The target is an RNA polymerase sigma factor 70 region 4 type 2 domain-containing protein from Sphingobacteriaceae.

Target sequence: MGTDNDLVEVLSKDWQNIGDKLKERIYKHYWGYLMGVALRYVSDRDTAGMVVNDSFMKIFSNLAAFECADMENFNKLLKGWMAKITARTALNELRKHKNGALRESLTDEHDWRFPVVLQDNLHIENVWDLINNLSPNYRKVFTLYEIEGFNHDEIAELMGISASSSRVYLARAKEKLKMLYRTLMV

Starting binder sequence: MDLSEILDKFIDYDLRDLAVLRVIVDDIEKIKDISPELQEKIDKFKKYYDEELREYLGEEDYRRFRRRRR

Backbone model:
């Protein structure tokens, strides 16, 4: 029987065309890690389990598109990518909940959520480099608002900031992106 | 880094890159001297981006997203 290292090595050689047997191994190997990610956003264990299962559906649908710029760190980068999908799924679950109930504040422990390394091979362009020039909080608000679809009240709750700060961070992120682009376009 | 060349390649971008490009495109559309060729590429990009975002968010979340951009 292969070890966990065997799975990672097999994946690193070809992750773009995987069969059902390999999907099952991936599910079993990463389930606990992604459960830990989901529990950071949702406290109910049954809900977290549903989030993880939904996340695997998205992971398997998009795994062929995963790009790894640093094969020496393949597992770390893959885990980060999977964690992003799981965090996104958990945040969407929170938004679907009709609740006036409290939420746990997001902590800023997830620098890996927006790592510089993730986009360093964007061969097409400097467009990716622009977002990495934002401060972590500006990048986080931009991502949550423009990509993940959260409104400023939801972002404020998730990040432990005020809604007015979320609006300011978004405006500053956009102004910085525009300024950076105009600098690159002589 | 020619915007026209970037707009020929956006189908290869992930959603983060598309979102950044959308901010840039919205800013550039304020310029009165956009050629018809560049405007056509911008329109194709916006349609593609909206479709990709709708697929990613799902219909309910996409409608919420559009409402708050009013």
């Amino acid at each position: 029987m292969g070890t966990d290292n065997d799975l990672v090595e097999v994946l690193s050689k070809d992750w773009q065309n995987i069969g059902d047997k390999l999907k099952e191994r991936i599910y079993k190997h990463y389930w606990g890690y992604l459960m830990g990610v989901a529990l950071r956003y949702v406290s109910d264990r049954d809900t977290a389990g549903m989030v993880v299962n939904d996340s695997f559906m998205k992971i398997f649908s998009n795994l062929a598109a995963f790009e790894c710029a640093d094969m020496e760190n393949f597992n770390k980068l893959l885990k980060g990518w999977m964690a992003k999908i799981t965090a996104r799924t958990a945040l969407n679950e929170l938004r679907k909940h009709k609740n006036g109930a409290l939420r746990e504040s997001l902590t800023d422990e997830h620098d890996w959520r927006f790592p510089v390394v993730l986009q360093d091979n964007l061969h097409i362009e400097n467009v990716w480099d622009l977002i990495n020039n934002l401060s972590p909080n500006y990048r986080k608000v931009f991502t949550l608002y423009e990509i993940e679809g959260f409104n400023h009240d939801e972002i404020a709750e998730l990040m432990g900031i005020s809604a007015s700060s979320s609006r300011v961070y978004l405006a500053r992120a956009k102004e910085k992106l525009k300024m950076l682009y105009r600098t690159l376009m002589v | 880094m020619d915007l026209s060349e970037i707009l020929d390649k956006f189908i290869d971008y992930d959603l983060r890159d598309l979102a950044v490009l959308r901010v840039i495109v919205d800013d550039i559309e304020k310029i009165k001297d956009i050629s018809p060729e560049l405007q056509e590429k911008i329109d194709k990009f916006k349609k593609y981006y909206d479709e990709e975002l709708r697929e990613y968010l799902g219909e309910e979340d996409y409608r919420r997203f559009r409402r708050r951009r009013r």

Every structure and binding outcome here is a computed prediction, and none has been measured.

## Mutant 1: I6K+D14N

We begin with I6K+D14N, which is predicted to bind far more weakly than the starting design, our baseline. The binder's Ile6 rests against the target's Val127, while its Asp14 has no steady partner. The mutant cannot be placed reliably. Putting a charge beside valine may be costly, though either change could be responsible.

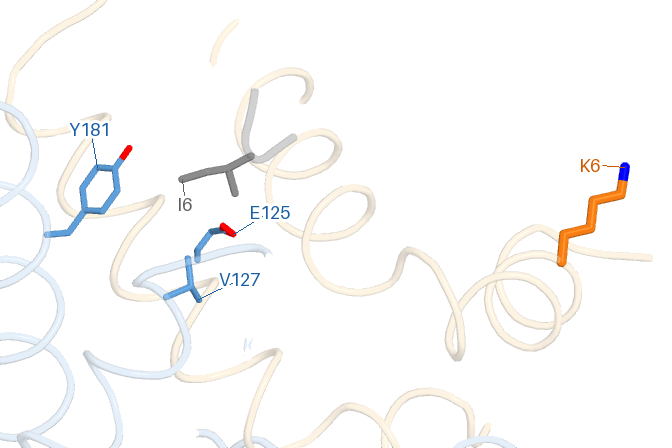
I6K overlaid on the earlier pose near target Glu125, Val127 and Tyr181, with the old side chain gray, the new one orange and target residues blue. Dashes in these pictures mark polar contacts in a single prediction; the description keeps to bonds found in a majority of the models.

## Mutant 2: L21D+V23F

As for L21D+V23F, the binder ends up with much worse predicted binding. Its Leu21 only grazes target Val127, but its Val23 nestles among target Phe142, Lys174 and Lys178. No dependable pose emerges afterwards. Phenylalanine may crowd that space, and aspartate may disturb the binder's second helix.

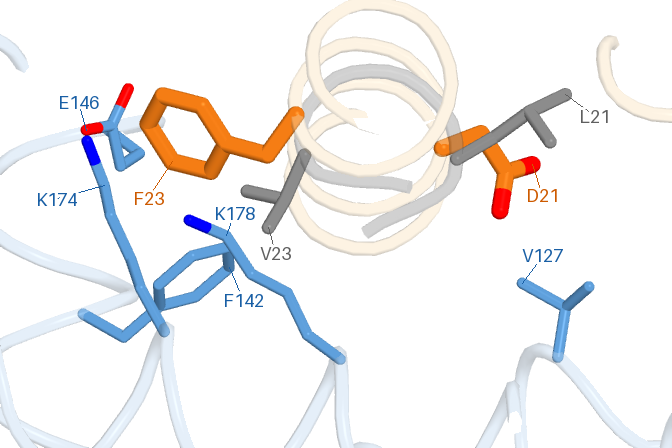
L21D+V23F overlaid on the earlier pose, with target Val127, Phe142, Lys174 and Lys178.

## Mutant 3: D17E+I31T

The computed affinity of D17E+I31T comes out ahead. Binder residue 17 keeps its charge, grows by one carbon and moves from target Trp128 to Val127. Residue 31 makes no steady contact either way. The extra reach may help, though the contacts explain little. This mutant becomes the baseline.

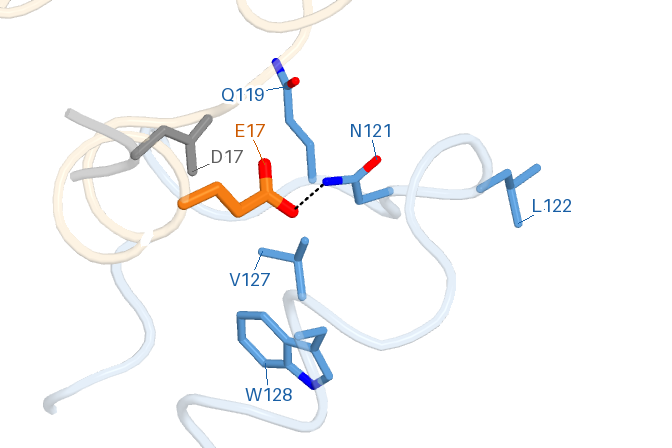
D17E beside target Val127 and Trp128.

## Mutant 4: V20A+L57E

The predicted verdict on V20A+L57E is sharply reduced binding. The binder's Val20 touches target Ile131, Phe142 and Leu177, and the smaller alanine loses Phe142. Binder Leu57 lies against target Glu148, where glutamate would plausibly be repelled. The pose shifts: Glu57 leaves that site, and binder Tyr56 loses target Ile147 and Glu148.

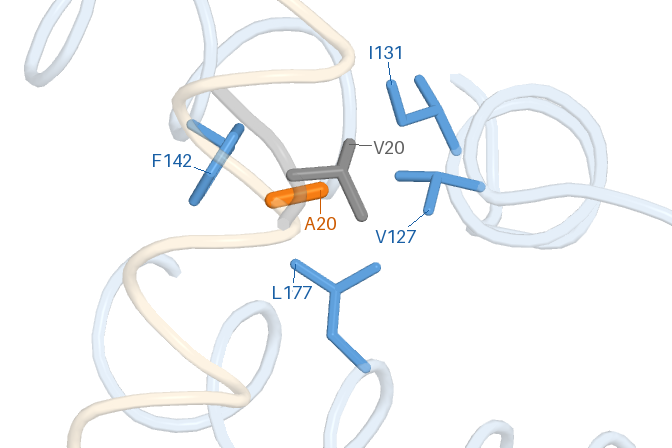
V20A with the old binder overlaid on the new pose, among target Ile131, Phe142 and Leu177.

## Mutant 5: K9L+V20R

Now, when it comes to K9L+V20R, modelled binding gets much worse. The binder's Lys9 has no steady contact to lose, but arginine at 20 brings a long, charged chain to the greasy patch that held valine. That likely explains why no convincing complex forms.

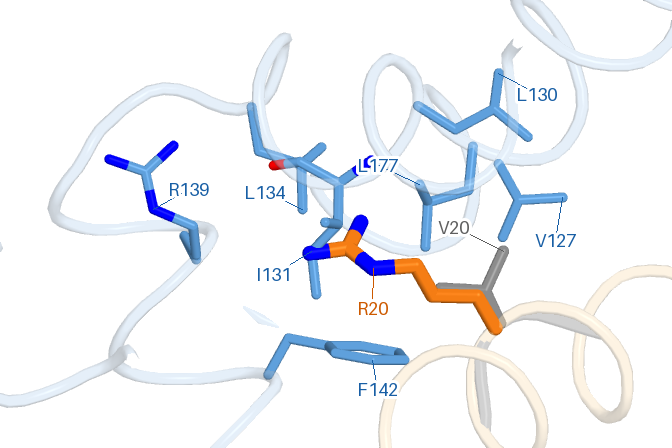
V20R overlaid on the earlier pose, among target Ile131, Phe142 and Leu177.

## Mutant 6: L15Y+L53R

We compare L15Y+L53R with the baseline, and its predicted binding is worse. Both binder leucines brush target Ile147. Tyr15 makes closer contact there and hydrogen-bonds to the backbone of target Glu146, while Arg53 only skims Glu146. But the pose moves, and binder Tyr56 and Leu57 lose their packing against target Glu148, perhaps outweighing the new bond.

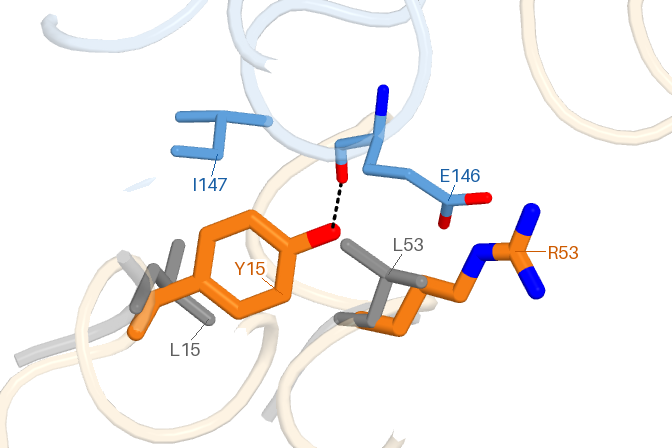
L15Y+L53R with the old binder overlaid on the new pose, beside target Glu146 and Ile147.

## Mutant 7: D27R+R68L

D27R+R68L is expected to bind far less strongly than the baseline. The binder's Asp27 forms a salt bridge with target Arg182 beside Lys178, so arginine would face two positive charges. Binder Arg68 hydrogen-bonds to the backbone of target Tyr145 and Phe150, which a leucine side chain cannot do. Either loss could explain the uncertain placement.

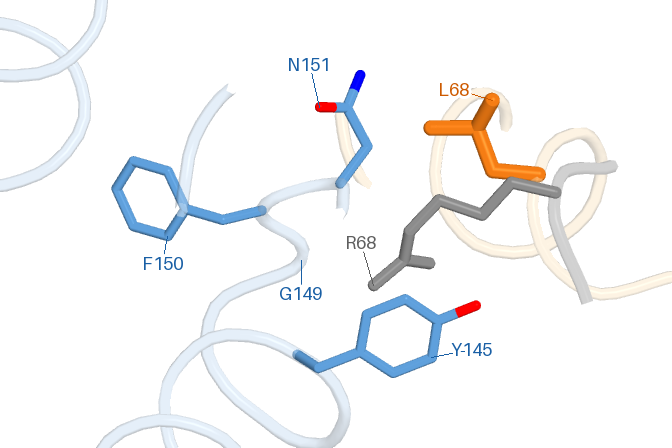
R68L overlaid on the earlier pose, with target Tyr145, Gly149, Phe150 and Asn151.

## Mutant 8: D14E+R69E

With D14E+R69E, predicted binding ends up far worse, and the pose is unreliable. The binder's Arg69 pairs with target Glu146, despite sitting near target Lys174. Reversing its charge presumably turns that salt bridge into repulsion. Binder Asp14 has no steady contact, but both mutants that replace it fare badly, so we cannot dismiss it.

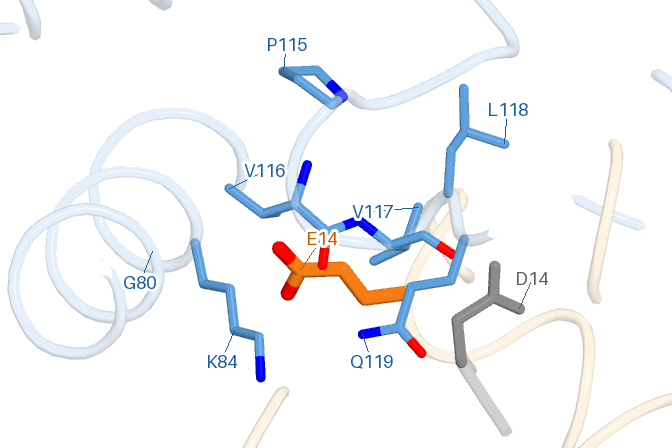
D14E overlaid on the earlier pose, near target Gly80, Lys84 and the stretch from Pro115 to Gln119.

## Mutant 9: A19I+V20W

The modelled affinity of A19I+V20W comes out far behind. The binder's Ala19 fits against target Phe142 and Ile147, next to Val20 in its hydrophobic patch. With both enlarged, no trustworthy pose is found. Smaller, charged and bulkier replacements for Val20 all lose, which suggests a close fit, although each comes with a second change.

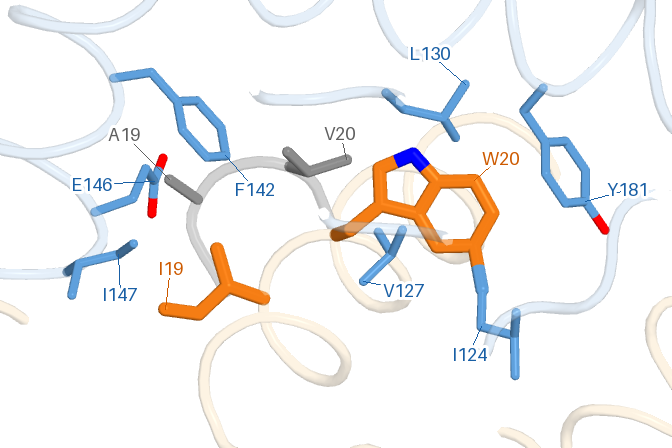
A19I+V20W with target Val127, Leu130, Phe142 and Ile147.

## Mutant 10: E55Q+F65Q

For E55Q+F65Q, the computed verdict is improved binding. Binder Glu55 has no steady partner, whereas Gln55 touches target Asn73 and hydrogen-bonds to Lys76. Binder Phe65 simply leans on target Glu146, whereas Gln65 hydrogen-bonds to the backbone of Tyr145 and Glu146. Both amides seem suited to these polar surroundings, and we carry both into the baseline.

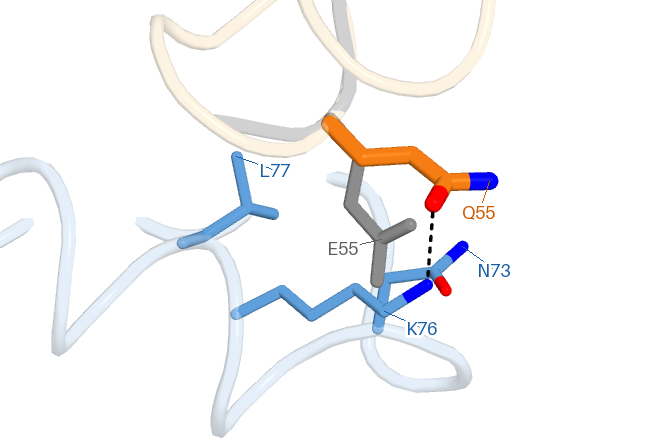
E55Q with the old binder overlaid on the new pose, beside target Asn73, Lys76 and Leu77.

## Mutant 11: L15Y+Q55E

When we turn to L15Y+Q55E, predicted binding gets much worse. Binder residue 15 moves from target Ile147 to Gly80. Back as glutamate, residue 55 gives up target Asn73 and Lys76 and merely grazes Leu77 and Lys84. A new salt bridge from binder Asp61 to target Arg88 does not rescue it. This fits a preference for Gln55, but Tyr15 has also appeared in another weaker mutant.

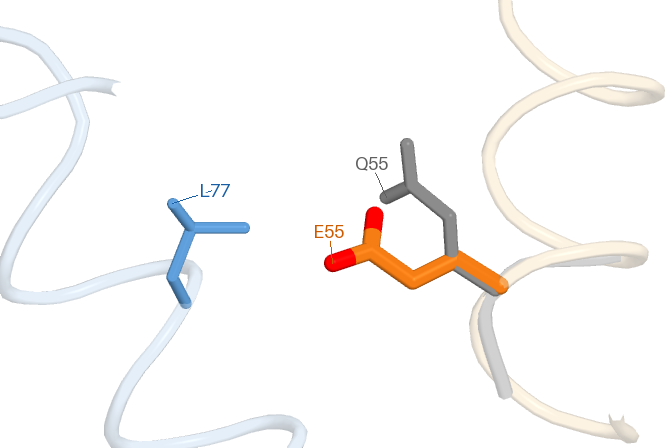
Q55E with the old binder overlaid on the new pose, near target Leu77.

## Mutant 12: M1I+E17F

Against the baseline, M1I+E17F is predicted to be far worse. Binder residue 1 trades a glancing touch on target Met185 for contact with Tyr181 and Leu184. Phe17 keeps the glutamate's contact with target Trp128 and adds Val127. These look like gains, so the contacts do not explain the result.

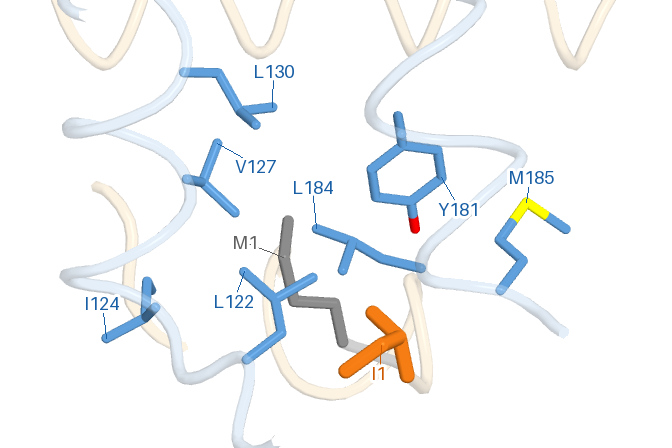
M1I near target Tyr181, Leu184 and Met185.

## Mutant 13: I6M+R16H

I6M+R16H is expected to bind about as strongly as the baseline. Binder Met6 keeps target Val127 and also reaches Tyr181. Binder Arg16 sits near the like charge of target Arg40, and histidine replaces that with a hydrogen bond. Meanwhile, binder Gln55 loses target Asn73 and Lys76, so gains and losses may cancel. Neither change is kept.

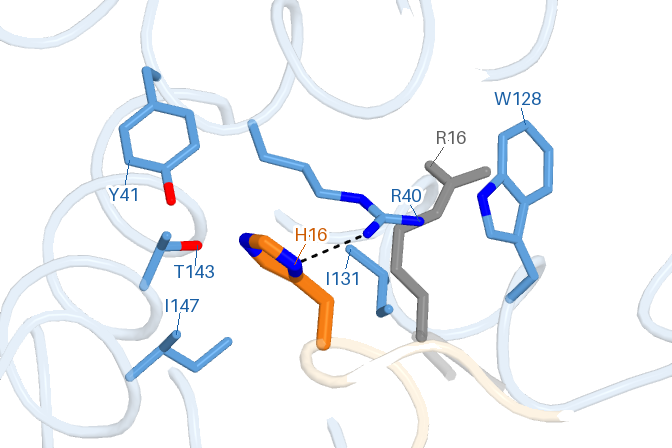
R16H among target Arg40, Trp128, Thr143 and Ile147.

## Mutant 14: Y13L+Q55H

As for Y13L+Q55H, modelled binding ends up worse. Binder residue 13 moves from target Val127 to Trp128. His55 still touches target Asn73 and Lys76, but its hydrogen bond goes to Asn73 instead of Lys76. Either exchange may be the poorer fit.

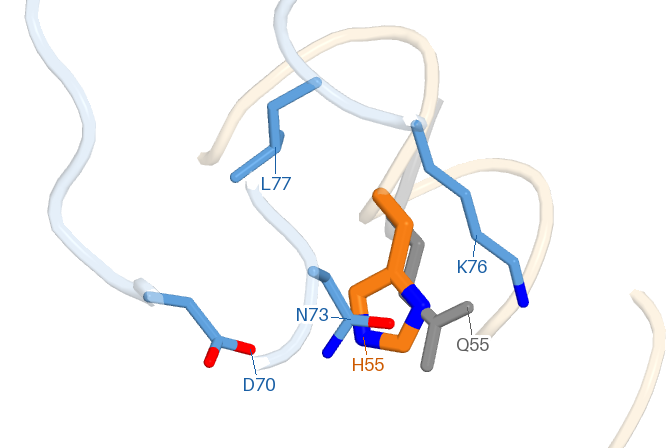
Q55H beside target Asn73 and Lys76.

## Mutant 15: R16P+L53F

The predicted affinity of R16P+L53F comes out ahead. Binder Pro16 keeps the contacts with target Trp128 and Ile147 without placing a positive charge near Arg40. Binder Phe53 settles against Ile147, which leucine only brushed. Binder Val20 also gains target Trp128, and binder Tyr56 bonds to target Tyr33. Since His16 also eased the charge clash without a net gain, better packing may matter here too. We keep both changes.

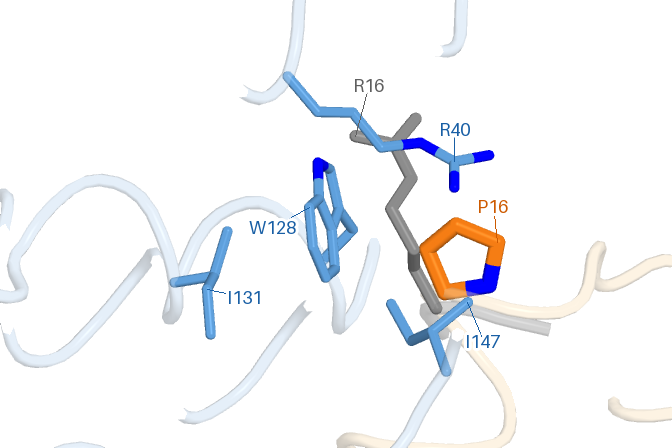
R16P among target Arg40, Trp128, Ile131 and Ile147.

## What this target wants

The best design is D17E+I31T+E55Q+F65Q+R16P+L53F, with a confidently modelled interface and far better predicted binding than the start.

Final binder sequence: MDLSEILDKFIDYDLPELAVLRVIVDDIEKTKDISPELQEKIDKFKKYYDEEFRQYLGEEDYRRQRRRRR

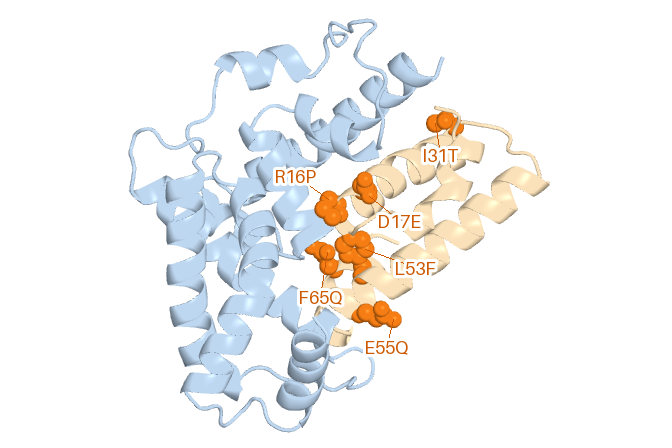
The final complex, with the target pale blue, the binder pale orange and the changed side chains as orange spheres.

Because the changes come in pairs, single-residue preferences remain inferences. The predictions favor compact hydrophobic side chains at binder positions 19, 20 and 23, gathered around target Phe142. Beside them, they favor binder Pro16 and Phe53 against target Ile147, with Tyr56 and Leu57 against target Glu148.

Around this core, they favor polar partners: binder Asp27 for target Arg182, binder Arg69 for target Glu146, and binder Gln55 for target Lys76. Glutamate at 17 and glutamine at 65 also belong to improved mutants.

The predictions argue against resizing Val20, crowding its neighbors, putting charge into the hydrophobic patch, reversing the salt bridges and placing tyrosine at binder position 15. Extra contacts alone do not guarantee better predicted binding.